The target is an archaeal transcriptional regulator of the ArsR family, or possibly one domain of it.

Target sequence: MSRCSKENLEKIKANILRIIYDESPKAISALEIANIEVRDKEFVLKLLREMEMSNLVKNVTNKFSRKSYWAMTDQTYNKYKELL

Starting antibody Fv: VH: DVQLQESGPSLVKPSQTLSLTCSVTGDSITNHAWSWIRKFPGNRLEYMGYVDPNGIPAYNPSLKSRISITRDTSKNQYYLDLNSVTTEDTATYYCANHRIQYWGQGTLVTVSA VL: DIVLTQSPATLSVTPGNSVSLSCRASQSVDIFLHWYQQKSHESPRLLIKYSRVRVSGIPSRFRGRGRGTRFRLSINSVETEDFGMYFCQQNGKGPFTFGGGTKLEIK

This is the structural model for those sequences.
């Protein structure tokens, strides 16, 4: 609750989005994101799913993979590039 | 493995356009964004800009009036054009992927009368 | 633009000893700080991405740490192949910038 304020969650999501942008168009696994952010993988997955619901990212996991893979939506990539 | 190699003239006269080619092997240039970086005498590095997987460029604001980064997907090449050069543009020019992990060998371009 | 200030400019060390290189950003780049090595007549080589993540094939004697504005690269038990230039680079905020470098040389 107080340790993971709304502002802190948005900061973490912004970092995740930036990591995914840096990897674009190559998809990156939730495990690798969690290692980079030094966060629990399930916490990162929760945020990725929230970001997917907001159409920021998409799950592009190969049906045979045990790891989830994530990429930016084309719309988000183009908008994110403009802010840089 | 991805390999990048710069080619182009080593000498350019002031006021002319510096034009370089980066040839990419080992992957399609549509799979990544691709960058140009230069190293001045005295070891100062400058990120110049990139072209994204859709062919859309982005430039360092310090260069945006003079720089053009383009690509030819059929040749798997991307290009740097730097207009109106001066002796201060003398540098070693590198192509690199956007993550700046794979670098070309670098090519020294001297701008001199 | 975010200025990256590297110190010291030159670091002389006897092989086998350990060193620490500093990179300070003029404003926060969070974790988006990366370290490169460049030896004479070679292209730069990425060592550490995202402040602390070693790139595949980089020896464990290289360690990165820091977040925000203050970053360090440590090299435990320097080997002769480690001599050269070290640069930090940020992509946390555009335009991307590099530090001025630290030259690691034999004492």
């Amino acid at each position: 609750m107080s340790r993971c304020s709304k502002e802190n969650l948005e900061k973490i999501k912004a970092n995740i989005l930036r990591i995914i942008y840096d990897e674009s168009p190559k998809a990156i696994s939730a495990l690798e994101i969690a290692n980079i952010e030094v966060r629990d993988k399930e916490f990162v997955l929760k945020l990725l799913r929230e970001m997917e619901m907001s159409n920021l990212v998409k799950n592009v996991t190969n049906k045979f993979s045990r790891k989830s893979y994530w990429a930016m939506t084309d719309q988000t990539y183009n908008k994110y590039k403009e802010l840089l | 493995d991805v390999q990048l190699q710069e080619s182009g003239p080593s000498l350019v006269k002031p006021s002319q356009t510096l034009s370089l080619t980066c040839s990419v092997t080992g992957d399609s240039i549509t799979n990544h964004a691709w960058s140009w970086i230069r190293k001045f005498p005295g070891n100062r590095l400058e990120y110049m800009g990139y072209v994204d997987p859709n062919g859309i460029p982005a430039y360092n604001p310090s260069l945006k009036s003079r720089i053009s980064i383009t690509r030819d997907t059929s040749k798997n090449q991307y290009y740097l054009d730097l207009n109106s050069v001066t002796t201060e543009d003398t540098a070693t020019y590198y192509c690199a992927n956007h993550r700046i992990q794979y670098w070309g060998q670098g090519t020294l371009v001297t701008v001199s009368a | 633009d975010i200025v990256l200030t590297q110190s010291p400019a030159t670091l002389s060390v006897t092989p086998g000893n350990s060193v620490s290189l500093s990179c300070r950003a003029s404003q926060s780049v969070d974790i988006f700080l990366h370290w490169y090595q460049q030896k004479s007549h070679e292209s730069p080589r990425l060592l550490i991405k995202y402040s602390r993540v070693r790139v595949s094939g980089i020896p464990s004697r290289f360690r990165g740490r820091g977040r925000g504005t203050r970053f360090r690269l440590s090299i435990n038990s320097v080997e002769t192949e480690d001599f050269g230039m070290y640069f930090c680079q940020q992509n946390g905020k555009g335009p991307f910038t590099f530090g001025g470098g630290t030259k690691l040389e034999i004492k």

The site is mostly helical, spanning Asn15 to Lys26, Asn35 to Val38, and Tyr77 to Leu84. Numbering runs sequentially along each chain. Binder residues always carry VH or VL, and unmarked residues are the target's. Every structure and binding outcome here is computed, not measured. Each mutant is built from and compared with the reference, the best design so far.

Problem: How would you characterise the binding outcome of VH A33F + VL I31P? VH Ala33 has no lasting contact, and VL Ile31 grazes Ile19, Ile36 and Glu37.

Solution: Predicted binding improves, and this becomes the reference. VH Phe33 lies against Tyr21 and Tyr77, and VL Pro31 against Ile36, while VL Tyr50 gains contact with Glu23. The added nonpolar contact probably helps, though neither mutation is tested alone.

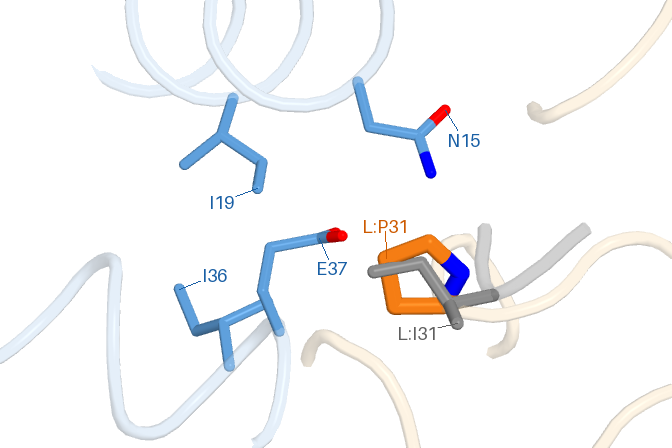
VL I31P near Asn15, Ile19, Ile36 and Glu37, with the old side chain gray, the new one orange and target residues blue. These views use one predicted model apiece and draw its polar contacts as dashes; only those that persist from model to model count as bonds in the text.

Problem: Would VL D30S + VL R52T mature affinity? VL Asp30 brushes Asn15, while VL Arg52 hydrogen-bonds to the Ile36 backbone and rests against Val38.

Solution: No, predicted affinity erodes. VL Ser30 still brushes Asn15, but VL Thr52 loses touch with the target, probably because it lacks arginine's reach.

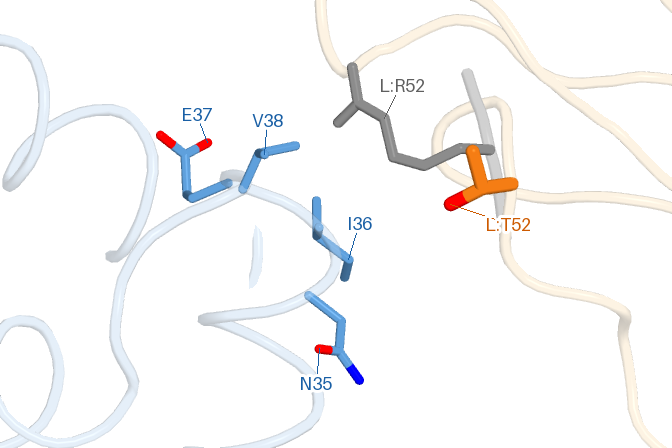
VL R52T with Asn35, Ile36, Glu37 and Val38.

Problem: Does VL F32L + VL Y50L weaken or strengthen the binder's grip? VL Phe32 covers Asn15, Arg18 and Ile19. VL Tyr50 meets Ile19, Ile36 and Glu23, hydrogen-bonding to the last.

Solution: It greatly weakens the predicted grip, leaving no reliable bound structure. Leucine keeps the hydrophobicity but offers neither a flat ring nor a hydroxyl, which may explain the loss.

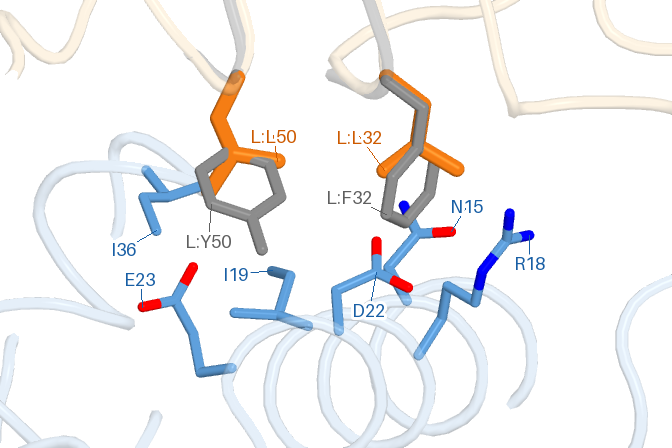
VL F32L + VL Y50L overlaid on the reference pose, with Asn15, Arg18, Ile19, Glu23 and Ile36.

Problem: What does VH H32D + VL K93G do to the interaction? VH His32 grazes Pro25, and VL Lys93 has no regular partner.

Solution: It tightens the modelled interaction, and both mutations are kept. VH Asp32 lightly touches Ser24 and Pro25, and VL Gly93 lightly touches Arg18. Such faint contacts do not explain the gain.

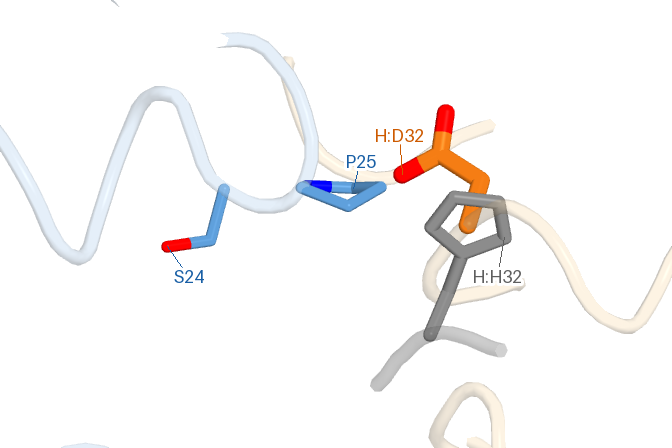
VH H32D beside Ser24 and Pro25.

Problem: What binding outcome follows VH F33Y + VH Y50F + VL Y50R? VH Phe33 meets Tyr21 and Tyr77, VH Tyr50 skims Tyr21 and Leu84, and VL Tyr50 spans Ile19, Glu23 and Ile36.

Solution: Predicted binding is severely impaired, and the complex cannot be placed with confidence. Arginine might pair with Glu23, but it could be a poor cover for the isoleucines. Either shifted VH hydroxyl may also matter.

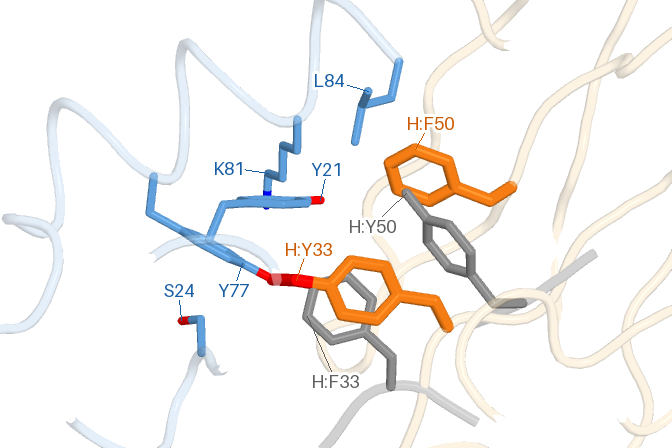
VH F33Y + VH Y50F with Tyr21, Ser24, Tyr77, Lys81 and Leu84.

Problem: Is VH A58V + VH Q101S + VL V53I an affinity-maturing change? Neither VH residue engages the target, and VL Val53 just reaches Ile36.

Solution: No, computed affinity falls. The new side chains add no contact, and VL Arg52 loses its hydrogen bond to the Ile36 backbone, a possible cause.

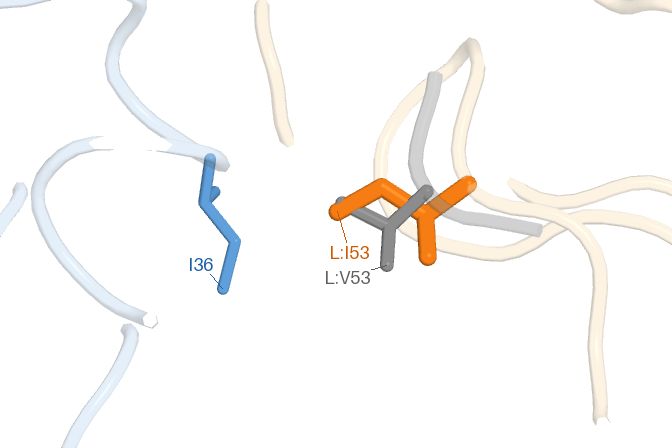
VL V53I next to Ile36.

Problem: Is the grip weaker or stronger with VH P57T + VL G94H? Neither original residue holds a steady contact.

Solution: It is predicted to be weaker. VH Thr57 stays clear of the target, although VL His94 reaches Leu84 and VL Lys49 gains a salt bridge to Glu32. The contacts do not account for this, but replacing proline or glycine can disturb a loop's shape.

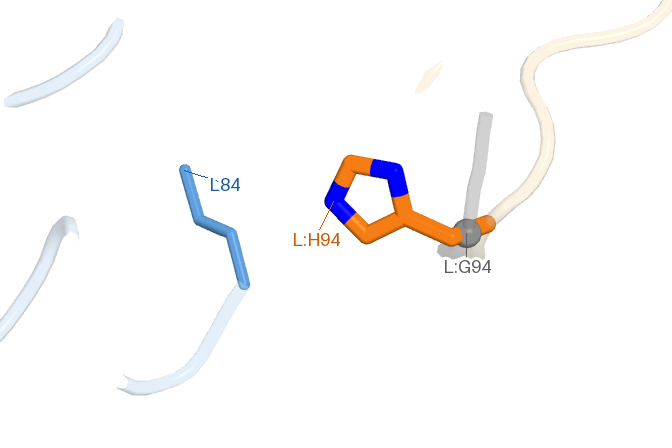
VL G94H beside Leu84.

Problem: How does VL F32D + VL N91Y affect the interaction? VL Phe32 lies across Asn15, Arg18 and Ile19. VL Asn91 hydrogen-bonds to Asp22 and, through its backbone, to Arg18.

Solution: The modelled interaction loosens drastically, and no trustworthy pose emerges. Aspartate is probably a poor partner for Ile19 despite the nearby Arg18, and tyrosine may crowd Asp22.

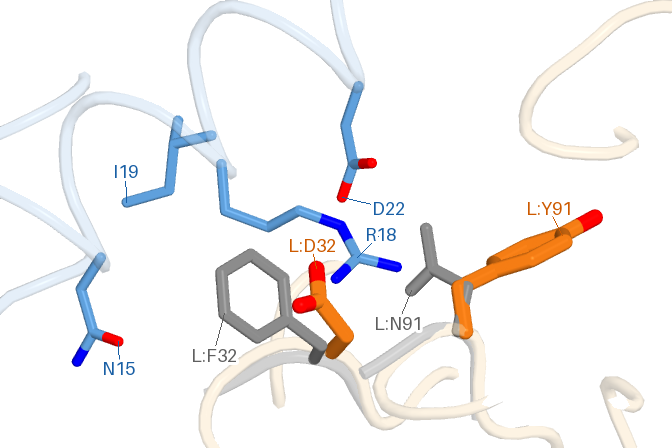
VL F32D + VL N91Y overlaid on the reference pose, with Asn15, Arg18, Ile19 and Asp22.

Problem: How does binding fare with VL V53I + VL G94H? VL Val53 skims Ile36, and VL Gly94 has no settled contact.

Solution: Predicted binding is impaired. VL Ile53 now nestles against Asn35 and Ile36, while VL His94 finds no partner. Both mutants with this histidine have lost ground, hinting that the loop prefers glycine.

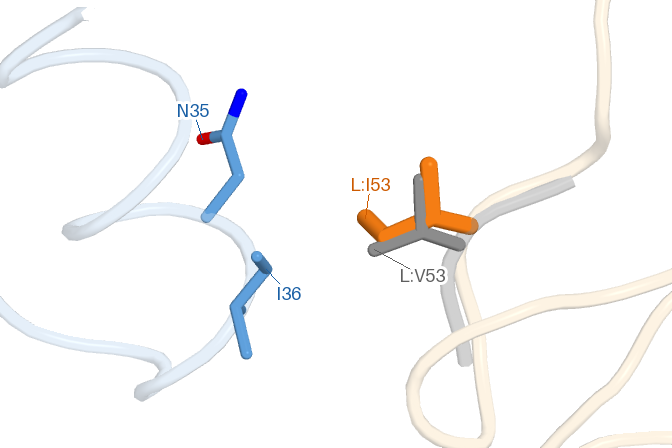
VL V53I with Asn35 and Ile36.

Problem: Would VH N54S + VL N91S count as affinity maturation? VH Asn54 brushes Lys81, and VL Asn91 hydrogen-bonds to Arg18 and Asp22.

Solution: No, expected affinity drops. VL Ser91 preserves those bonds, whereas VH Ser54 no longer reaches Lys81. That makes the VH mutation the likelier cause, though the lost contact is faint.

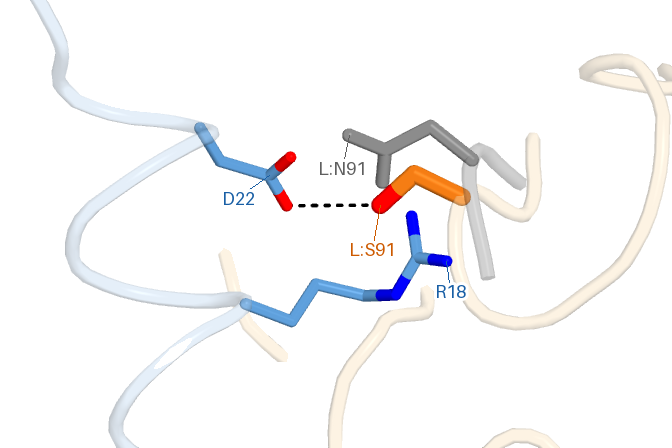
VL N91S with Arg18 and Asp22.

Problem: Does VH P53T + VH A58V + VL V53I weaken or strengthen the grip? VH Pro53 grazes Tyr77, VH Ala58 has no regular partner, and VL Val53 grazes Ile36.

Solution: It strengthens the predicted grip, giving a new reference. VH Thr53 meets Pro25, VH Val58 meets Lys81, and VL Ile53 meets Asn35 and Ile36. VH Tyr50 gains a hydrogen bond to Tyr77, though VH Phe33 leaves Tyr21. The valine and isoleucine appeared together in a losing mutant, so their value seems to depend on context, perhaps a loop reshaped by the threonine.

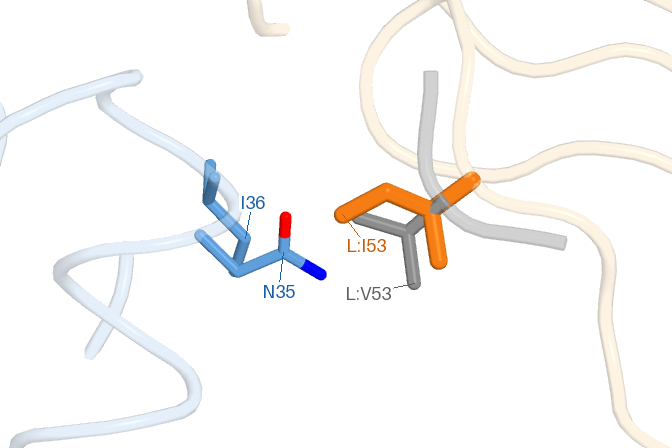
VL V53I against Asn35 and Ile36.

Problem: What happens to the interaction with VH F33I + VL G94F? VH Phe33 now sits against Ser24, Pro25 and Tyr77, and VL Gly94 skims Leu84.

Solution: It loosens sharply in the prediction. VH Ile33 keeps the same neighbours and VL Phe94 presses on Leu84, but VH Tyr50 and VH Asp52 lose their hydrogen bonds to Tyr77. Either mutation could be unsettling that polar network.

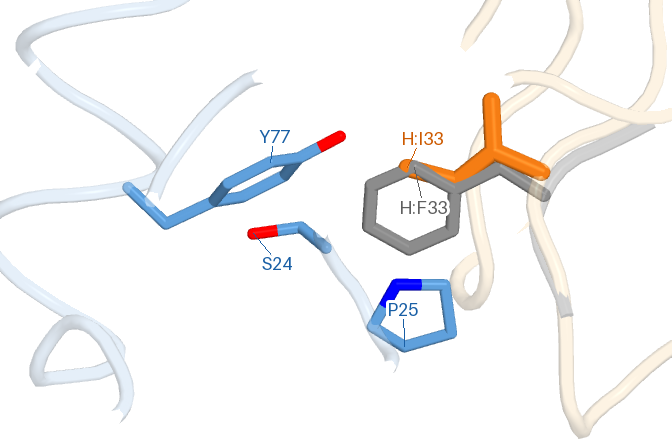
VH F33I with Ser24, Pro25 and Tyr77.

Problem: How would you describe binding after VH Y50S + VL Y50S? VH Tyr50 hydrogen-bonds to Tyr21 and Tyr77. VL Tyr50 hydrogen-bonds to Glu23 and covers Ile19 and Ile36.

Solution: Predicted binding is badly impaired, with no dependable bound arrangement. Serine retains a hydroxyl but is probably too short to deliver it, and it cannot replace a ring's surface.

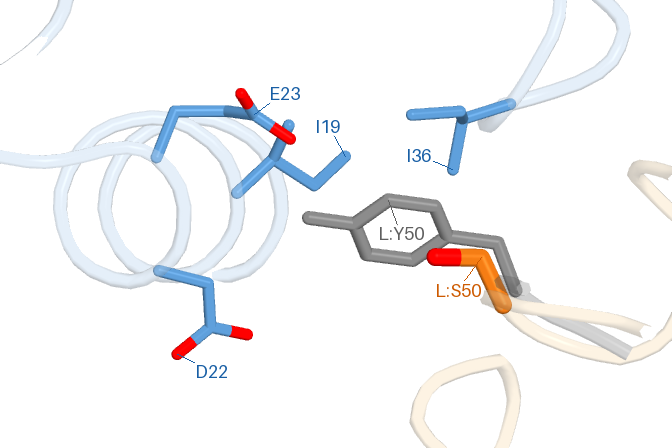
VL Y50S with Ile19, Asp22, Glu23 and Ile36.

Problem: Does VH I56G + VL N91S mature affinity? VH Ile56 just touches Lys81, and VL Asn91 hydrogen-bonds to Arg18 and Asp22.

Solution: Yes, predicted affinity rises, and the mutant becomes the reference. VH Gly56 has no steady contact, and VL Ser91 keeps its predecessor's bonds. VH His98 gains a hydrogen bond to the Tyr21 backbone, and the VL Gly92 backbone gains one to Arg18. Since the serine also featured in a losing mutant, the glycine may be helping the binder settle.

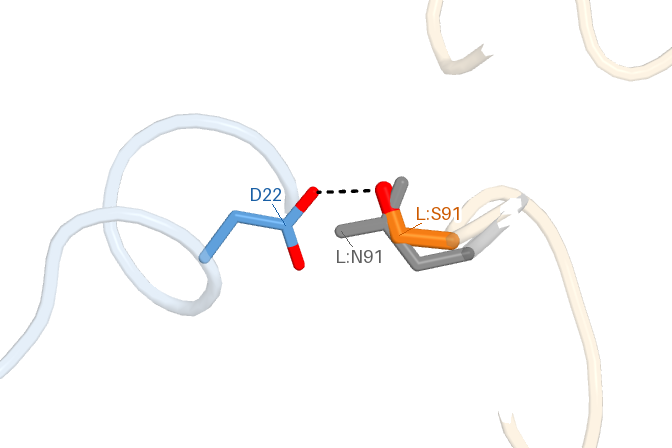
VL N91S beside Asp22.

Problem: Would VH D32L + VL Y50D weaken or strengthen the grip? VH Asp32 rests against Pro25, and VL Tyr50 against Ile19, Glu23 and Ile36, with a hydrogen bond to Glu23.

Solution: It weakens the computed grip greatly. VH Leu32 touches Pro25 and Lys26. VL Asp50 keeps Ile36 but loses Ile19 and Glu23, and sits close to Asp22. Lost ring contact and charge repulsion are the likely costs.

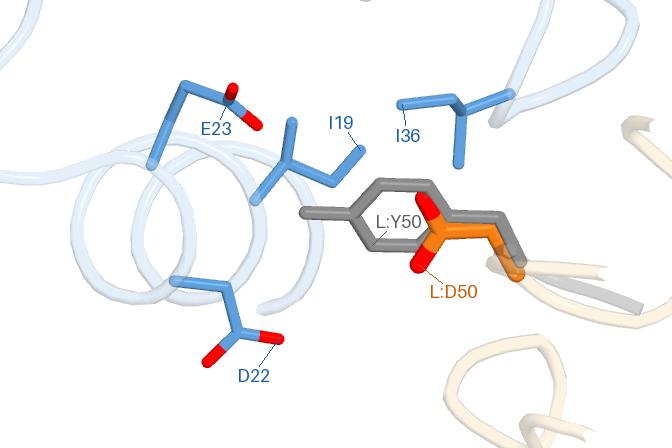
VL Y50D with Ile19, Asp22, Glu23 and Ile36.

Problem: What does VH D32S + VL S91P do to the interaction? VH Asp32 lies against Pro25, and VL Ser91 hydrogen-bonds to Arg18 and Asp22.

Solution: It loosens the predicted interaction. VH Ser32 only grazes Pro25, and VL Pro91 touches Asp22 without its predecessor's hydrogen bonds. VH His98 also loses its bond to Tyr21. Proline has no hydrogen-bond donor, which probably makes it a poor neighbour for Asp22.

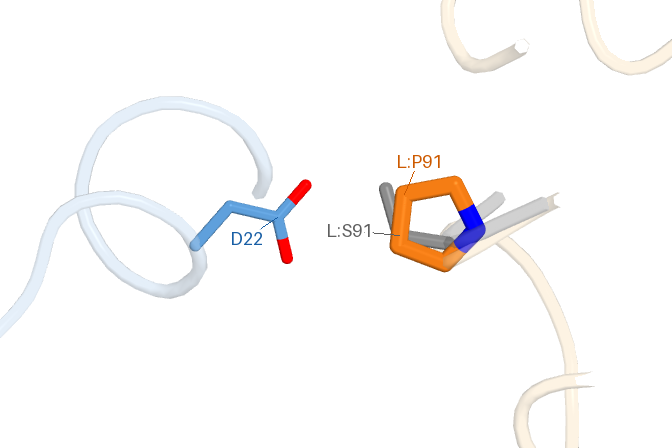
VL S91P beside Asp22.

Problem: What is the binding outcome of VH F33M + VH D52E? VH Phe33 contacts Ser24, Pro25 and Tyr77. VH Asp52 hydrogen-bonds to Tyr77 and forms a salt bridge with Lys81.

Solution: Modelled binding is strongly impaired. VH Met33 keeps the same partners, and VH Glu52 keeps the salt bridge but loses Tyr77. VH Val58 also lets go of Lys81, and VH His98 of Tyr21. Longer, more flexible side chains may fit this region less precisely.

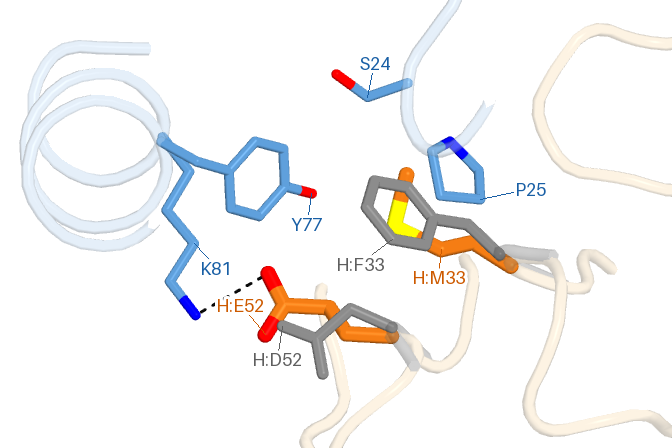
VH F33M + VH D52E with Ser24, Pro25, Tyr77 and Lys81.

Problem: Would VH D32E + VH H98R be considered affinity-maturing? VH Asp32 contacts Pro25, while VH His98 leans on Tyr21 and hydrogen-bonds to its backbone.

Solution: No, predicted affinity stays about flat, and the reference stands. VH Arg98 keeps the Tyr21 contacts and adds a bond to the Asp22 backbone, but VH Glu32 only brushes Pro25. The effects may cancel.

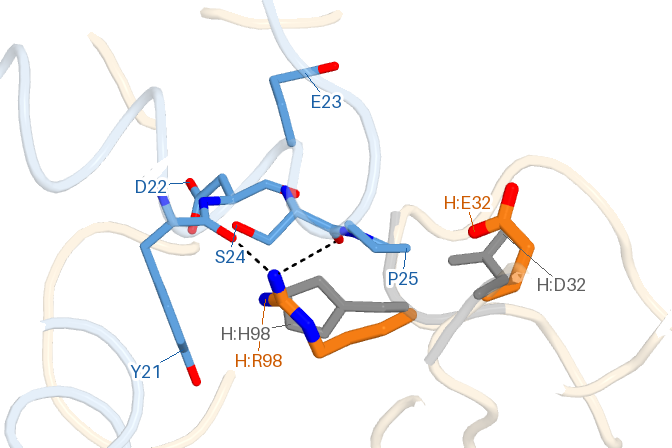
VH D32E + VH H98R with Tyr21, Asp22, Glu23, Ser24 and Pro25.

The best design carries VH H32D + A33F + P53T + I56G + A58V and VL I31P + V53I + N91S + K93G. Its predicted binding is far better than the starting antibody's, and its interface is modelled with confidence.

Final sequence: VH: DVQLQESGPSLVKPSQTLSLTCSVTGDSITNDFWSWIRKFPGNRLEYMGYVDTNGGPVYNPSLKSRISITRDTSKNQYYLDLNSVTTEDTATYYCANHRIQYWGQGTLVTVSA VL: DIVLTQSPATLSVTPGNSVSLSCRASQSVDPFLHWYQQKSHESPRLLIKYSRIRVSGIPSRFRGRGRGTRFRLSINSVETEDFGMYFCQQSGGGPFTFGGGTKLEIK

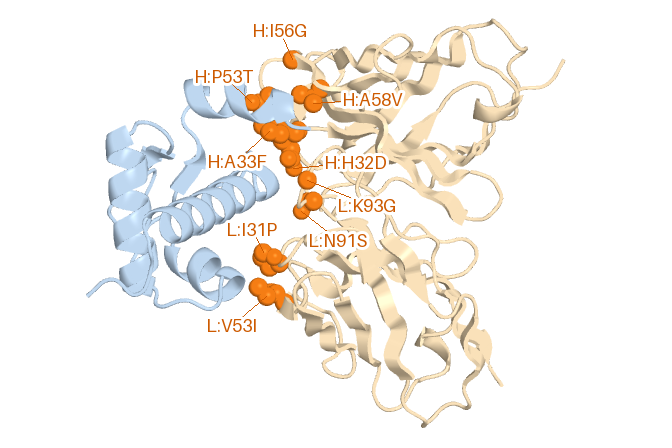
The final complex, with the target pale blue, the binder pale orange and side chains that differ from the start as orange spheres.

The predictions favor an interface carried by aromatic rings: VL Phe32 over Asn15, Arg18 and Ile19, VL Tyr50 across Ile19, Glu23 and Ile36, VH Phe33 against Pro25 and Tyr77, and VH Tyr50 bonding to Tyr21 and Tyr77. Every mutant replacing one of these fares far worse, though always with other mutations present.

Around them, the models favor a short acid at VH 52 for Tyr77 and Lys81, a small hydrogen-bond donor at VL 91 for Asp22, a donor at VH 98 for the Tyr21 backbone, and arginine at VL 52 to reach the backbone around Asn35. VL Pro31 and VL Ile53 add nonpolar contact at Ile36, as VH Val58 does at Lys81 and Leu84. The predictions argue against losing the rings, placing an acid at VL 50 beside Asp22, putting proline at VL 91, or adding bulk at VL 94, even where it gains contact with Leu84.